# Mutating a minibinder against the ATPase component of an ABC-type cobalt transport system

The target is the ATPase component of an ABC-type cobalt transport system from Actinomycetes.

Target sequence: MIELDSVSVSVPASAGARRGQDQPDEVTILQPTTLTLTERSVAVIGANGSGKSTLARLLNGLVLPTRGYVRVDGLDTHDDGRAVRRLVGFVFSDAEAQLVMPTPREDVALSVRRTGVERSRRAERVEEVLASVGLLHLADVSVHALSGGQKQLLALAGVLATEPRVLVCDEPTTLLDLRWRTHVTALLGRLEQQVVHVTHDLDAALLAERVLVVDHGRVVADGAPDESVAAYRALMATRVGTTDEP

Starting binder sequence: SLDDDLDDLFDIRFAVNASKKDEPDDPHTEEISLEDFFEEYHLDLAIFIALGKKYGLAQDNPKFIEAEATGEVSLKDLHAIVNEQFRRAVAAN

Predicted starting complex, target first:
Amino acid sequence: MIELDSVSVSVPASAGARRGQDQPDEVTILQPTTLTLTERSVAVIGANGSGKSTLARLLNGLVLPTRGYVRVDGLDTHDDGRAVRRLVGFVFSDAEAQLVMPTPREDVALSVRRTGVERSRRAERVEEVLASVGLLHLADVSVHALSGGQKQLLALAGVLATEPRVLVCDEPTTLLDLRWRTHVTALLGRLEQQVVHVTHDLDAALLAERVLVVDHGRVVADGAPDESVAAYRALMATRVGTTDEP
Amino acid sequence: SLDDDLDDLFDIRFAVNASKKDEPDDPHTEEISLEDFFEEYHLDLAIFIALGKKYGLAQDNPKFIEAEATGEVSLKDLHAIVNEQFRRAVAAN
């Protein structure tokens, strides 16, 4: 169970801004937010700069709340940070940045080493994980030879190998073509983990059990996929033809 | 231990990835303060420096050597340093 209680995120005003006059000392990225996430699949949609990625990064402690708290299965992201990061896997949009080792086998082995799997069984576990994402046949191929879609599958494999209970994906398909976006989205839908999927892909959002719409640092819609997506489309339609905001 | 070193490197890598802006053409070449960065993410800069020394980056990695000497590094270079620390830590074991 993921709990946010009166969570806000603020950052200092940038250098060069006039402070102490009509300018605030801080900029609030996420306004006070209270949520409980229990659904197996949750999508988070919103425009760039809405706060949706900040919301995602709160869930594994990559961002800590300025006020309020975040708890995952009762573990506080501030007080129990490393334990939370073992419960909550995180997939970034840039798969290359998330990959370290020269081959898929070596890269997944880093993650398997962090688990309780006995040393004698680690090699078998690495192959099971690679097979689960369809990459076992590429286990010893250079990561540089992989396509962008294959790199994203490998990044996902590396995260899944740590055996998280929750998987947070921050725009995991944005850099992929339609075929790979469809493939990765379908794989996420089959996972046993609780999935929180931050995306601009409304077709993917429609497949979730619950959809949150984030706008100007607030959750402005929260419910069934079709209702939340309709609310988001309506909100965006009011902004078509304007250029006075991002 | 190696497991402790890898845990520290995973935490540092997560912070580096979290710091990347959602701007596709951002080269991440502007210098940042190591001290400020590590403080922002509640990480121990001394551990980062010790890992670079333990795995030989202080001897032969120009980006690490300059970062340690100046206290500043680009986000791109910090990412490369951390990945090299990972690779050397695994190779040593």

All structures and outcomes here are computed predictions, with no experiment to confirm them.

## Step 1: Leu6Trp

The binder's Leu6, in helix 1, rests against the target's Leu110. With tryptophan here, predicted binding is about the same, and the starting design remains the current lead.

The larger ring reaches the target's Arg113 as well as Leu110, but the binder's Leu2 and Asp3 lose their contacts with Arg113. Gains and losses may cancel.

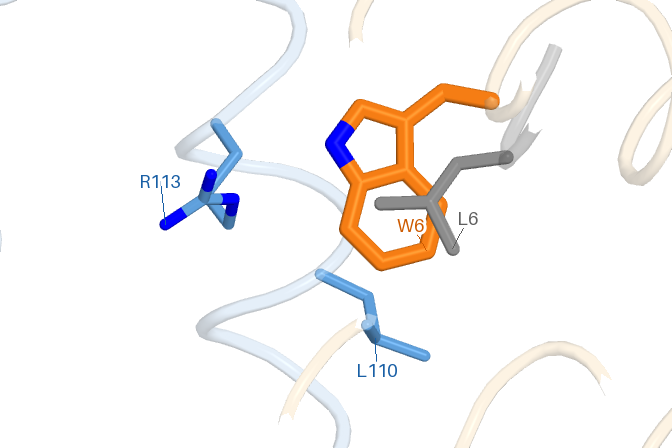
Leu6Trp beside Leu110 and Arg113, with the old side chain gray, the new one orange and target residues blue. Throughout, dashed lines are the polar contacts of just the one model drawn; the text counts only contacts that most of the models share.

## Step 2: Asp8Pro

Proline replaces Asp8, which forms a salt bridge from helix 1 to the target's Arg82. The binder's predicted grip loosens.

No reliable bound structure emerges. Proline removes the charge and tends to disrupt helices, so either effect could be responsible.

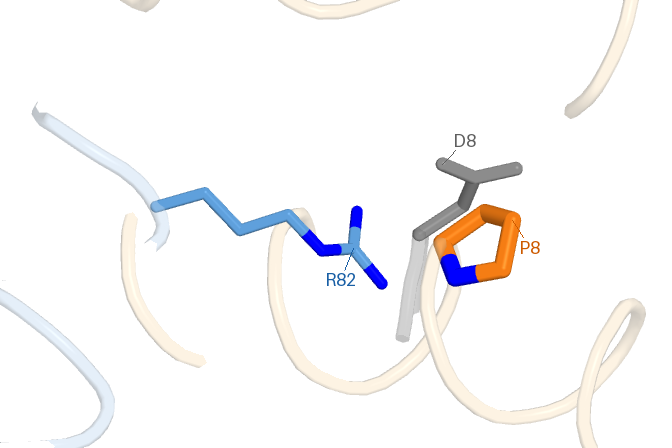
Asp8Pro beside the target's Arg82.

## Step 3: Asp22Ala

Asp22, far along helix 1, only grazes the target's Arg57. The computed verdict on alanine is neutral.

Ala22 makes no lasting contact with the target, and there was probably little to lose in this version of the binder.

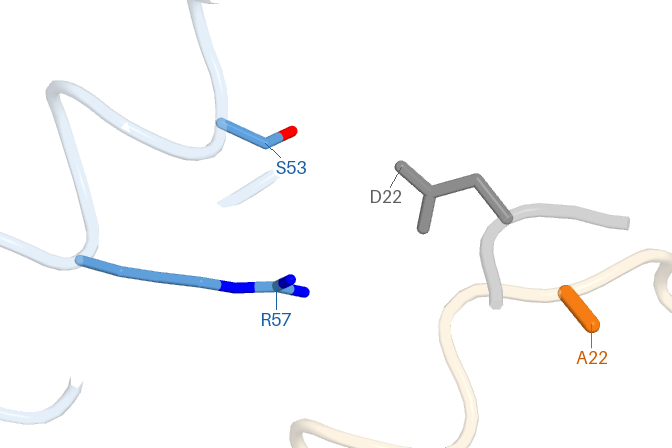
Asp22Ala with the target's Ser53 and Arg57.

## Step 4: Phe10Gly

Phe10 in helix 1 lies against the target's Leu110 and Arg114. Judged against the current lead, the glycine variant's modelled hold is looser.

Its placement on the target is uncertain. Glycine removes the ring and makes a helix more flexible, and both plausibly count against it.

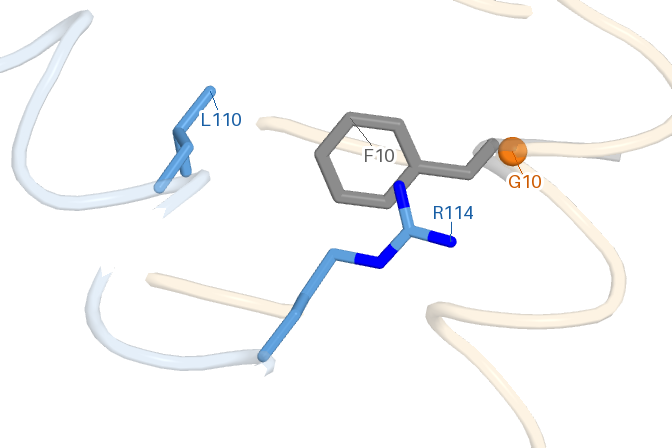
Phe10Gly with the target's Leu110 and Arg114.

## Step 5: Asp11Lys

Asp11, also in helix 1, pairs with the target's Arg82 and Arg85. If it became lysine, binding would be expected to suffer.

The variant has no dependable bound arrangement to inspect, but a positive charge facing two arginines would likely turn attraction into repulsion.

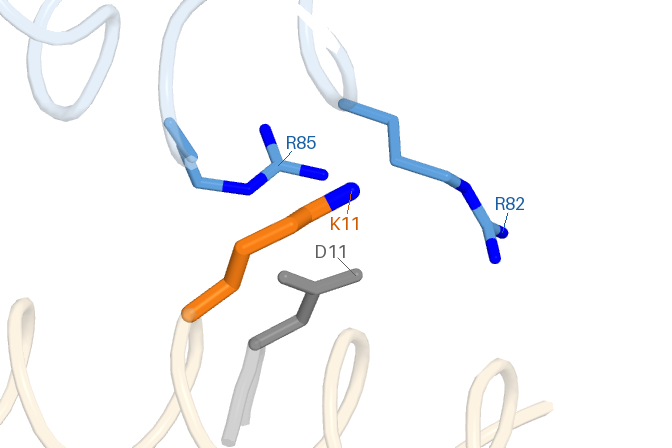
Asp11Lys near the target's Arg82 and Arg85.

## Step 6: Lys21Glu

Glutamate replaces Lys21, a helix 1 residue with no consistent partner on the target. The predicted grip tightens, and this variant becomes the current lead.

Glu21 settles against Phe92 and Ser93 in a target loop, hydrogen bonding to the Ser93 side chain and the backbones of Ser93 and Asp94. These bonds apparently outweigh the nearby negative charge of Asp94. The binder's Asp22 also gains a salt bridge to the target's Arg57.

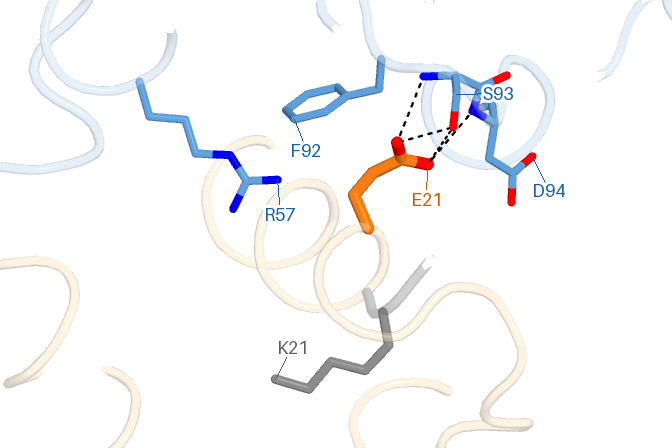
Lys21Glu, with the old binder overlaid on the new pose, among the target's Arg57, Phe92, Ser93 and Asp94.

## Step 7: Ala15Gly

Ala15 in helix 1 just brushes the target's Leu62. The prediction for glycine is strongly unfavorable.

The variant cannot be placed with confidence, and so faint a contact does not explain so large a loss. Alanine favors helices far more than glycine does, so the cost may lie in the binder's own fold.

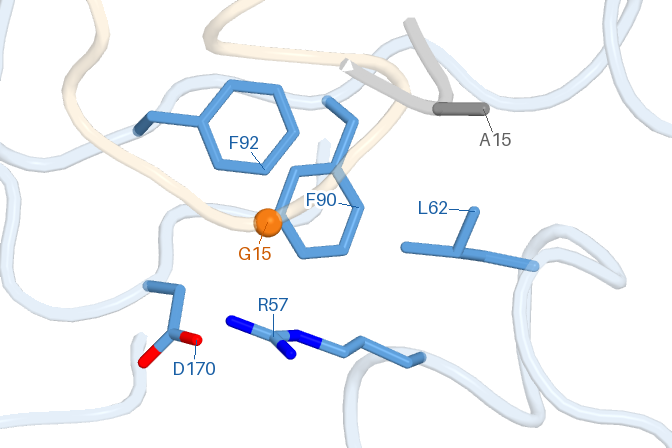
Ala15Gly, overlaid on the earlier design's pose, near the target's Arg57, Leu62 and Phe92.

## Step 8: Asp3Ile

Asp3, near the start of helix 1, forms a salt bridge with the target's Arg113. Compared with the current lead, the isoleucine variant's predicted hold is far firmer. The mutation is carried forward with Lys21Glu.

Ile3 only skims the target's Arg86, Arg113 and Arg114, which hardly accounts for the gain. The binder may seat itself better overall: its Leu6 now meets Arg114, its Ala18 packs against Arg57, and its Asn93 backbone hydrogen bonds to Arg113.

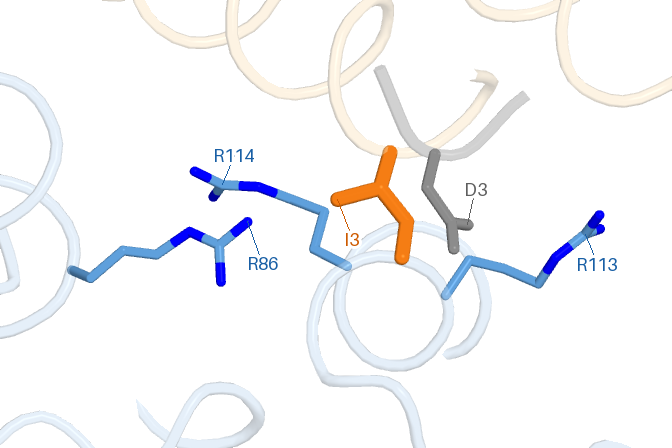
Asp3Ile among the target's Arg86, Arg113 and Arg114.

## Step 9: Asp22Glu

The binder's Asp22 now pairs with the target's Arg57. Lengthening it to glutamate is predicted to weaken binding.

The salt bridge survives, but the binder's Ala18 loses its packing and backbone hydrogen bond with Arg57. The longer side chain may hold that arginine in a less useful position.

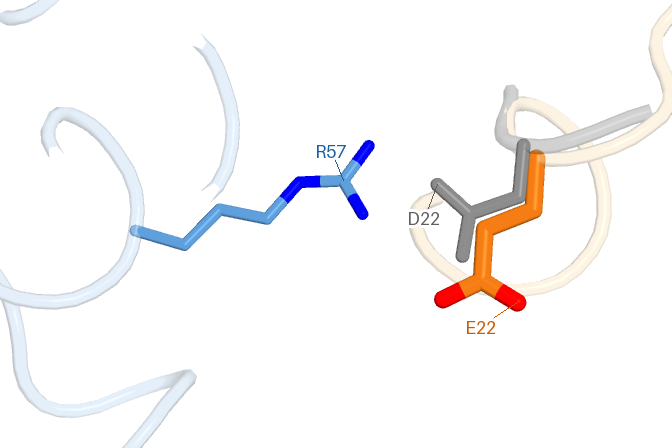
Asp22Glu beside the target's Arg57.

## Step 10: Asp7Gln

Glutamine replaces Asp7, which forms salt bridges from helix 1 to the target's Arg82, Arg86 and Arg114. The modelled grip slackens.

Gln7 still touches Arg82, but all three bridges vanish, as does the one from the binder's Asp11 to Arg82. This arginine cluster seems to need a charge that an amide cannot supply.

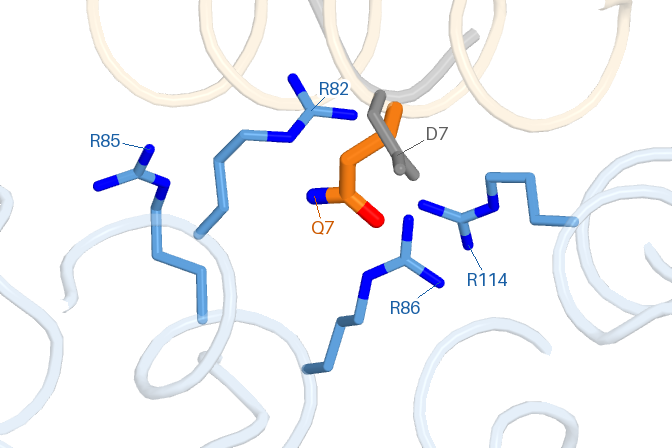
Asp7Gln with the target's Arg82, Arg85, Arg86 and Arg114.

## Step 11: Asp11Leu

The binder's Asp11 bridges the target's Arg82 and Arg85 and also leans on the latter. Leucine here is computed to be unfavorable.

It keeps the packing against Arg85 but forms neither salt bridge. Since lysine also fares worse, the missing negative charge is the likely common cause.

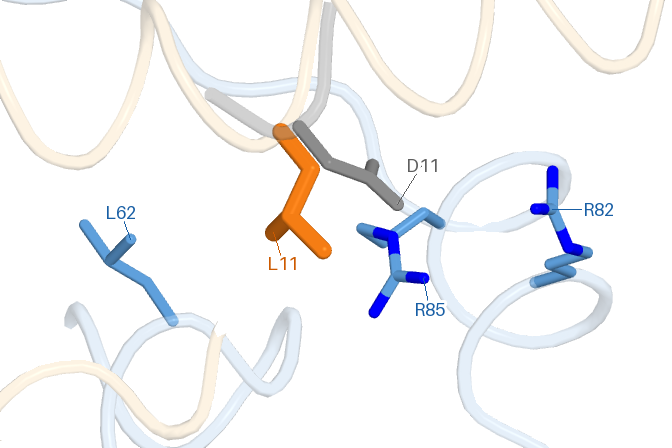
Asp11Leu with the target's Leu62, Arg82 and Arg85.

## Step 12: Phe86Leu

Phe86, in the binder's helix 5, contacts the target's Val100 and Leu110. Against the current lead, the leucine variant's computed hold is firmer, so the mutation joins Lys21Glu and Asp3Ile.

Leu86 keeps only the Val100 contact, which leaves the improvement unexplained. A smaller hydrophobic side chain may simply fit more comfortably.

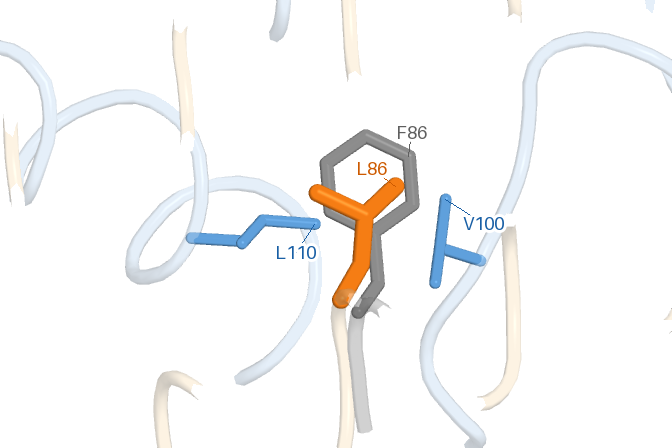
Phe86Leu beside the target's Val100 and Leu110.

## Step 13: Asn17Ile

Asn17 in helix 1 touches the target's Phe92 and Ala97 and hydrogen bonds to the Ala97 backbone. If it became isoleucine, predicted binding would hardly move, so the current lead stays.

Ile17 gives up the hydrogen bond, keeps both packing partners and adds the target's Gln98. The extra packing may offset the lost bond.

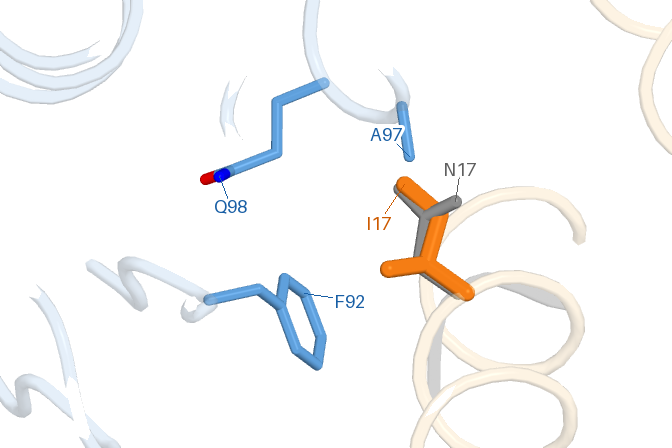
Asn17Ile with the target's Phe92, Ala97 and Gln98.

## Step 14: Phe14Asn

Asparagine replaces Phe14 of helix 1, which by now only lightly touches the target's Asn60, Leu62 and Phe92. The expected grip stays much as it was, and the mutation is not kept.

Asn14 sits against Phe92, while several contacts elsewhere come and go. The aromatic ring appears dispensable in the current lead.

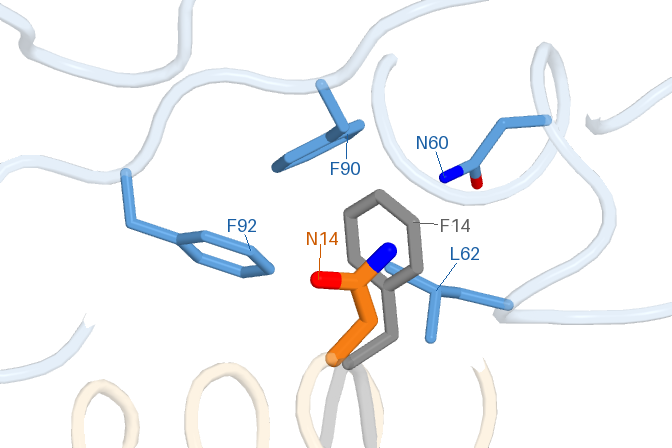
Phe14Asn among the target's Asn60, Leu62, Phe90 and Phe92.

## Step 15: Leu6Ala

The binder's Leu6 now nestles against the target's Leu110, Arg113 and Arg114. The predicted effect of alanine is unfavorable.

Ala6 reaches only Arg114, and the binder's Arg13 loses its contact with the target's Val100. Given that tryptophan was tolerated earlier, position 6 probably needs hydrophobic bulk.

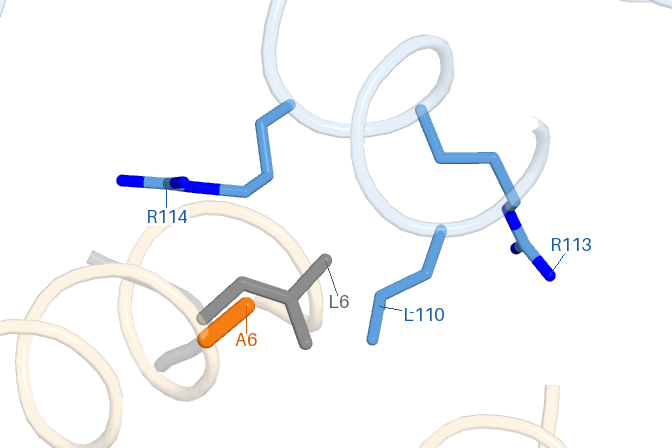
Leu6Ala with the target's Leu110, Arg113 and Arg114.

## Step 16: Glu21Lys

The binder's Glu21 engages the target loop from Phe92 to Asp94. With lysine restored, the modelled hold is looser than the current lead's.

Lys21 finds a salt bridge with the target's Asp170, but lies close to the positive Arg57 and makes none of the loop hydrogen bonds. That seems a poor trade, in agreement with step 6.

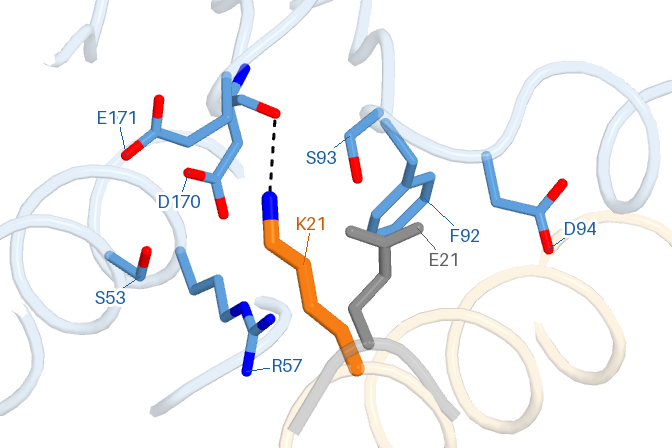
Glu21Lys near the target's Arg57, Phe92, Ser93, Asp94 and Asp170.

## Step 17: Leu2Phe

Leu2, at the tip of helix 1, makes glancing contact with the target's Arg113. Phenylalanine would be expected to leave binding essentially unchanged, and the current lead stands.

The ring lies more fully against Arg113, but packing at this end of the helix apparently adds little.

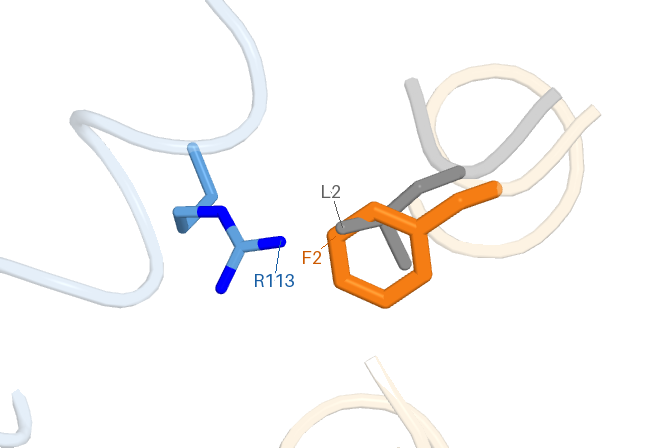
Leu2Phe beside the target's Arg113.

## Asp3Ile+Lys21Glu+Phe86Leu

The best design carries these three mutations and is predicted to bind far better than the start, with a confidently modelled interface.

Final sequence: SLIDDLDDLFDIRFAVNASKEDEPDDPHTEEISLEDFFEEYHLDLAIFIALGKKYGLAQDNPKFIEAEATGEVSLKDLHAIVNEQLRRAVAAN

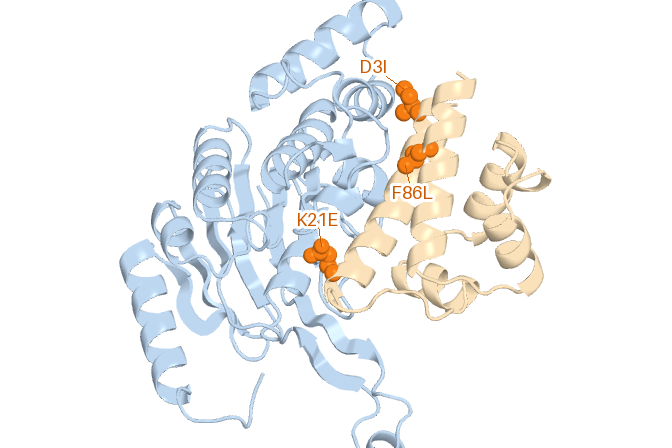
The final complex, with the target pale blue, the binder pale orange and side chains that differ from the start as orange spheres.

## What this target wants

The predictions favor a binder whose helix 1 presents acids to the target's arginines. Asp7 and Asp11 serve the cluster of Arg82, Arg85, Arg86 and Arg114. Asp8 joins them, though the proline mutation does not isolate the value of its charge. Further along, glutamate is favored over lysine at binder position 21, where it bonds to the target's Ser93 and Asp94, and aspartate over glutamate at 22.

They also favor substantial hydrophobic side chains at binder positions 6 and 10, against the target's Leu110 and neighboring arginines. Isoleucine beats aspartate at position 3 despite the lost salt bridge, and leucine beats phenylalanine at 86, facing the target's Val100. Binder positions 2, 14 and 17 each tolerate the one replacement tried.

The changes to avoid, by these predictions, are removing the negative charge at 7 or 11, shrinking 6 or 10, and putting glycine or proline into helix 1, even where it scarcely meets the target.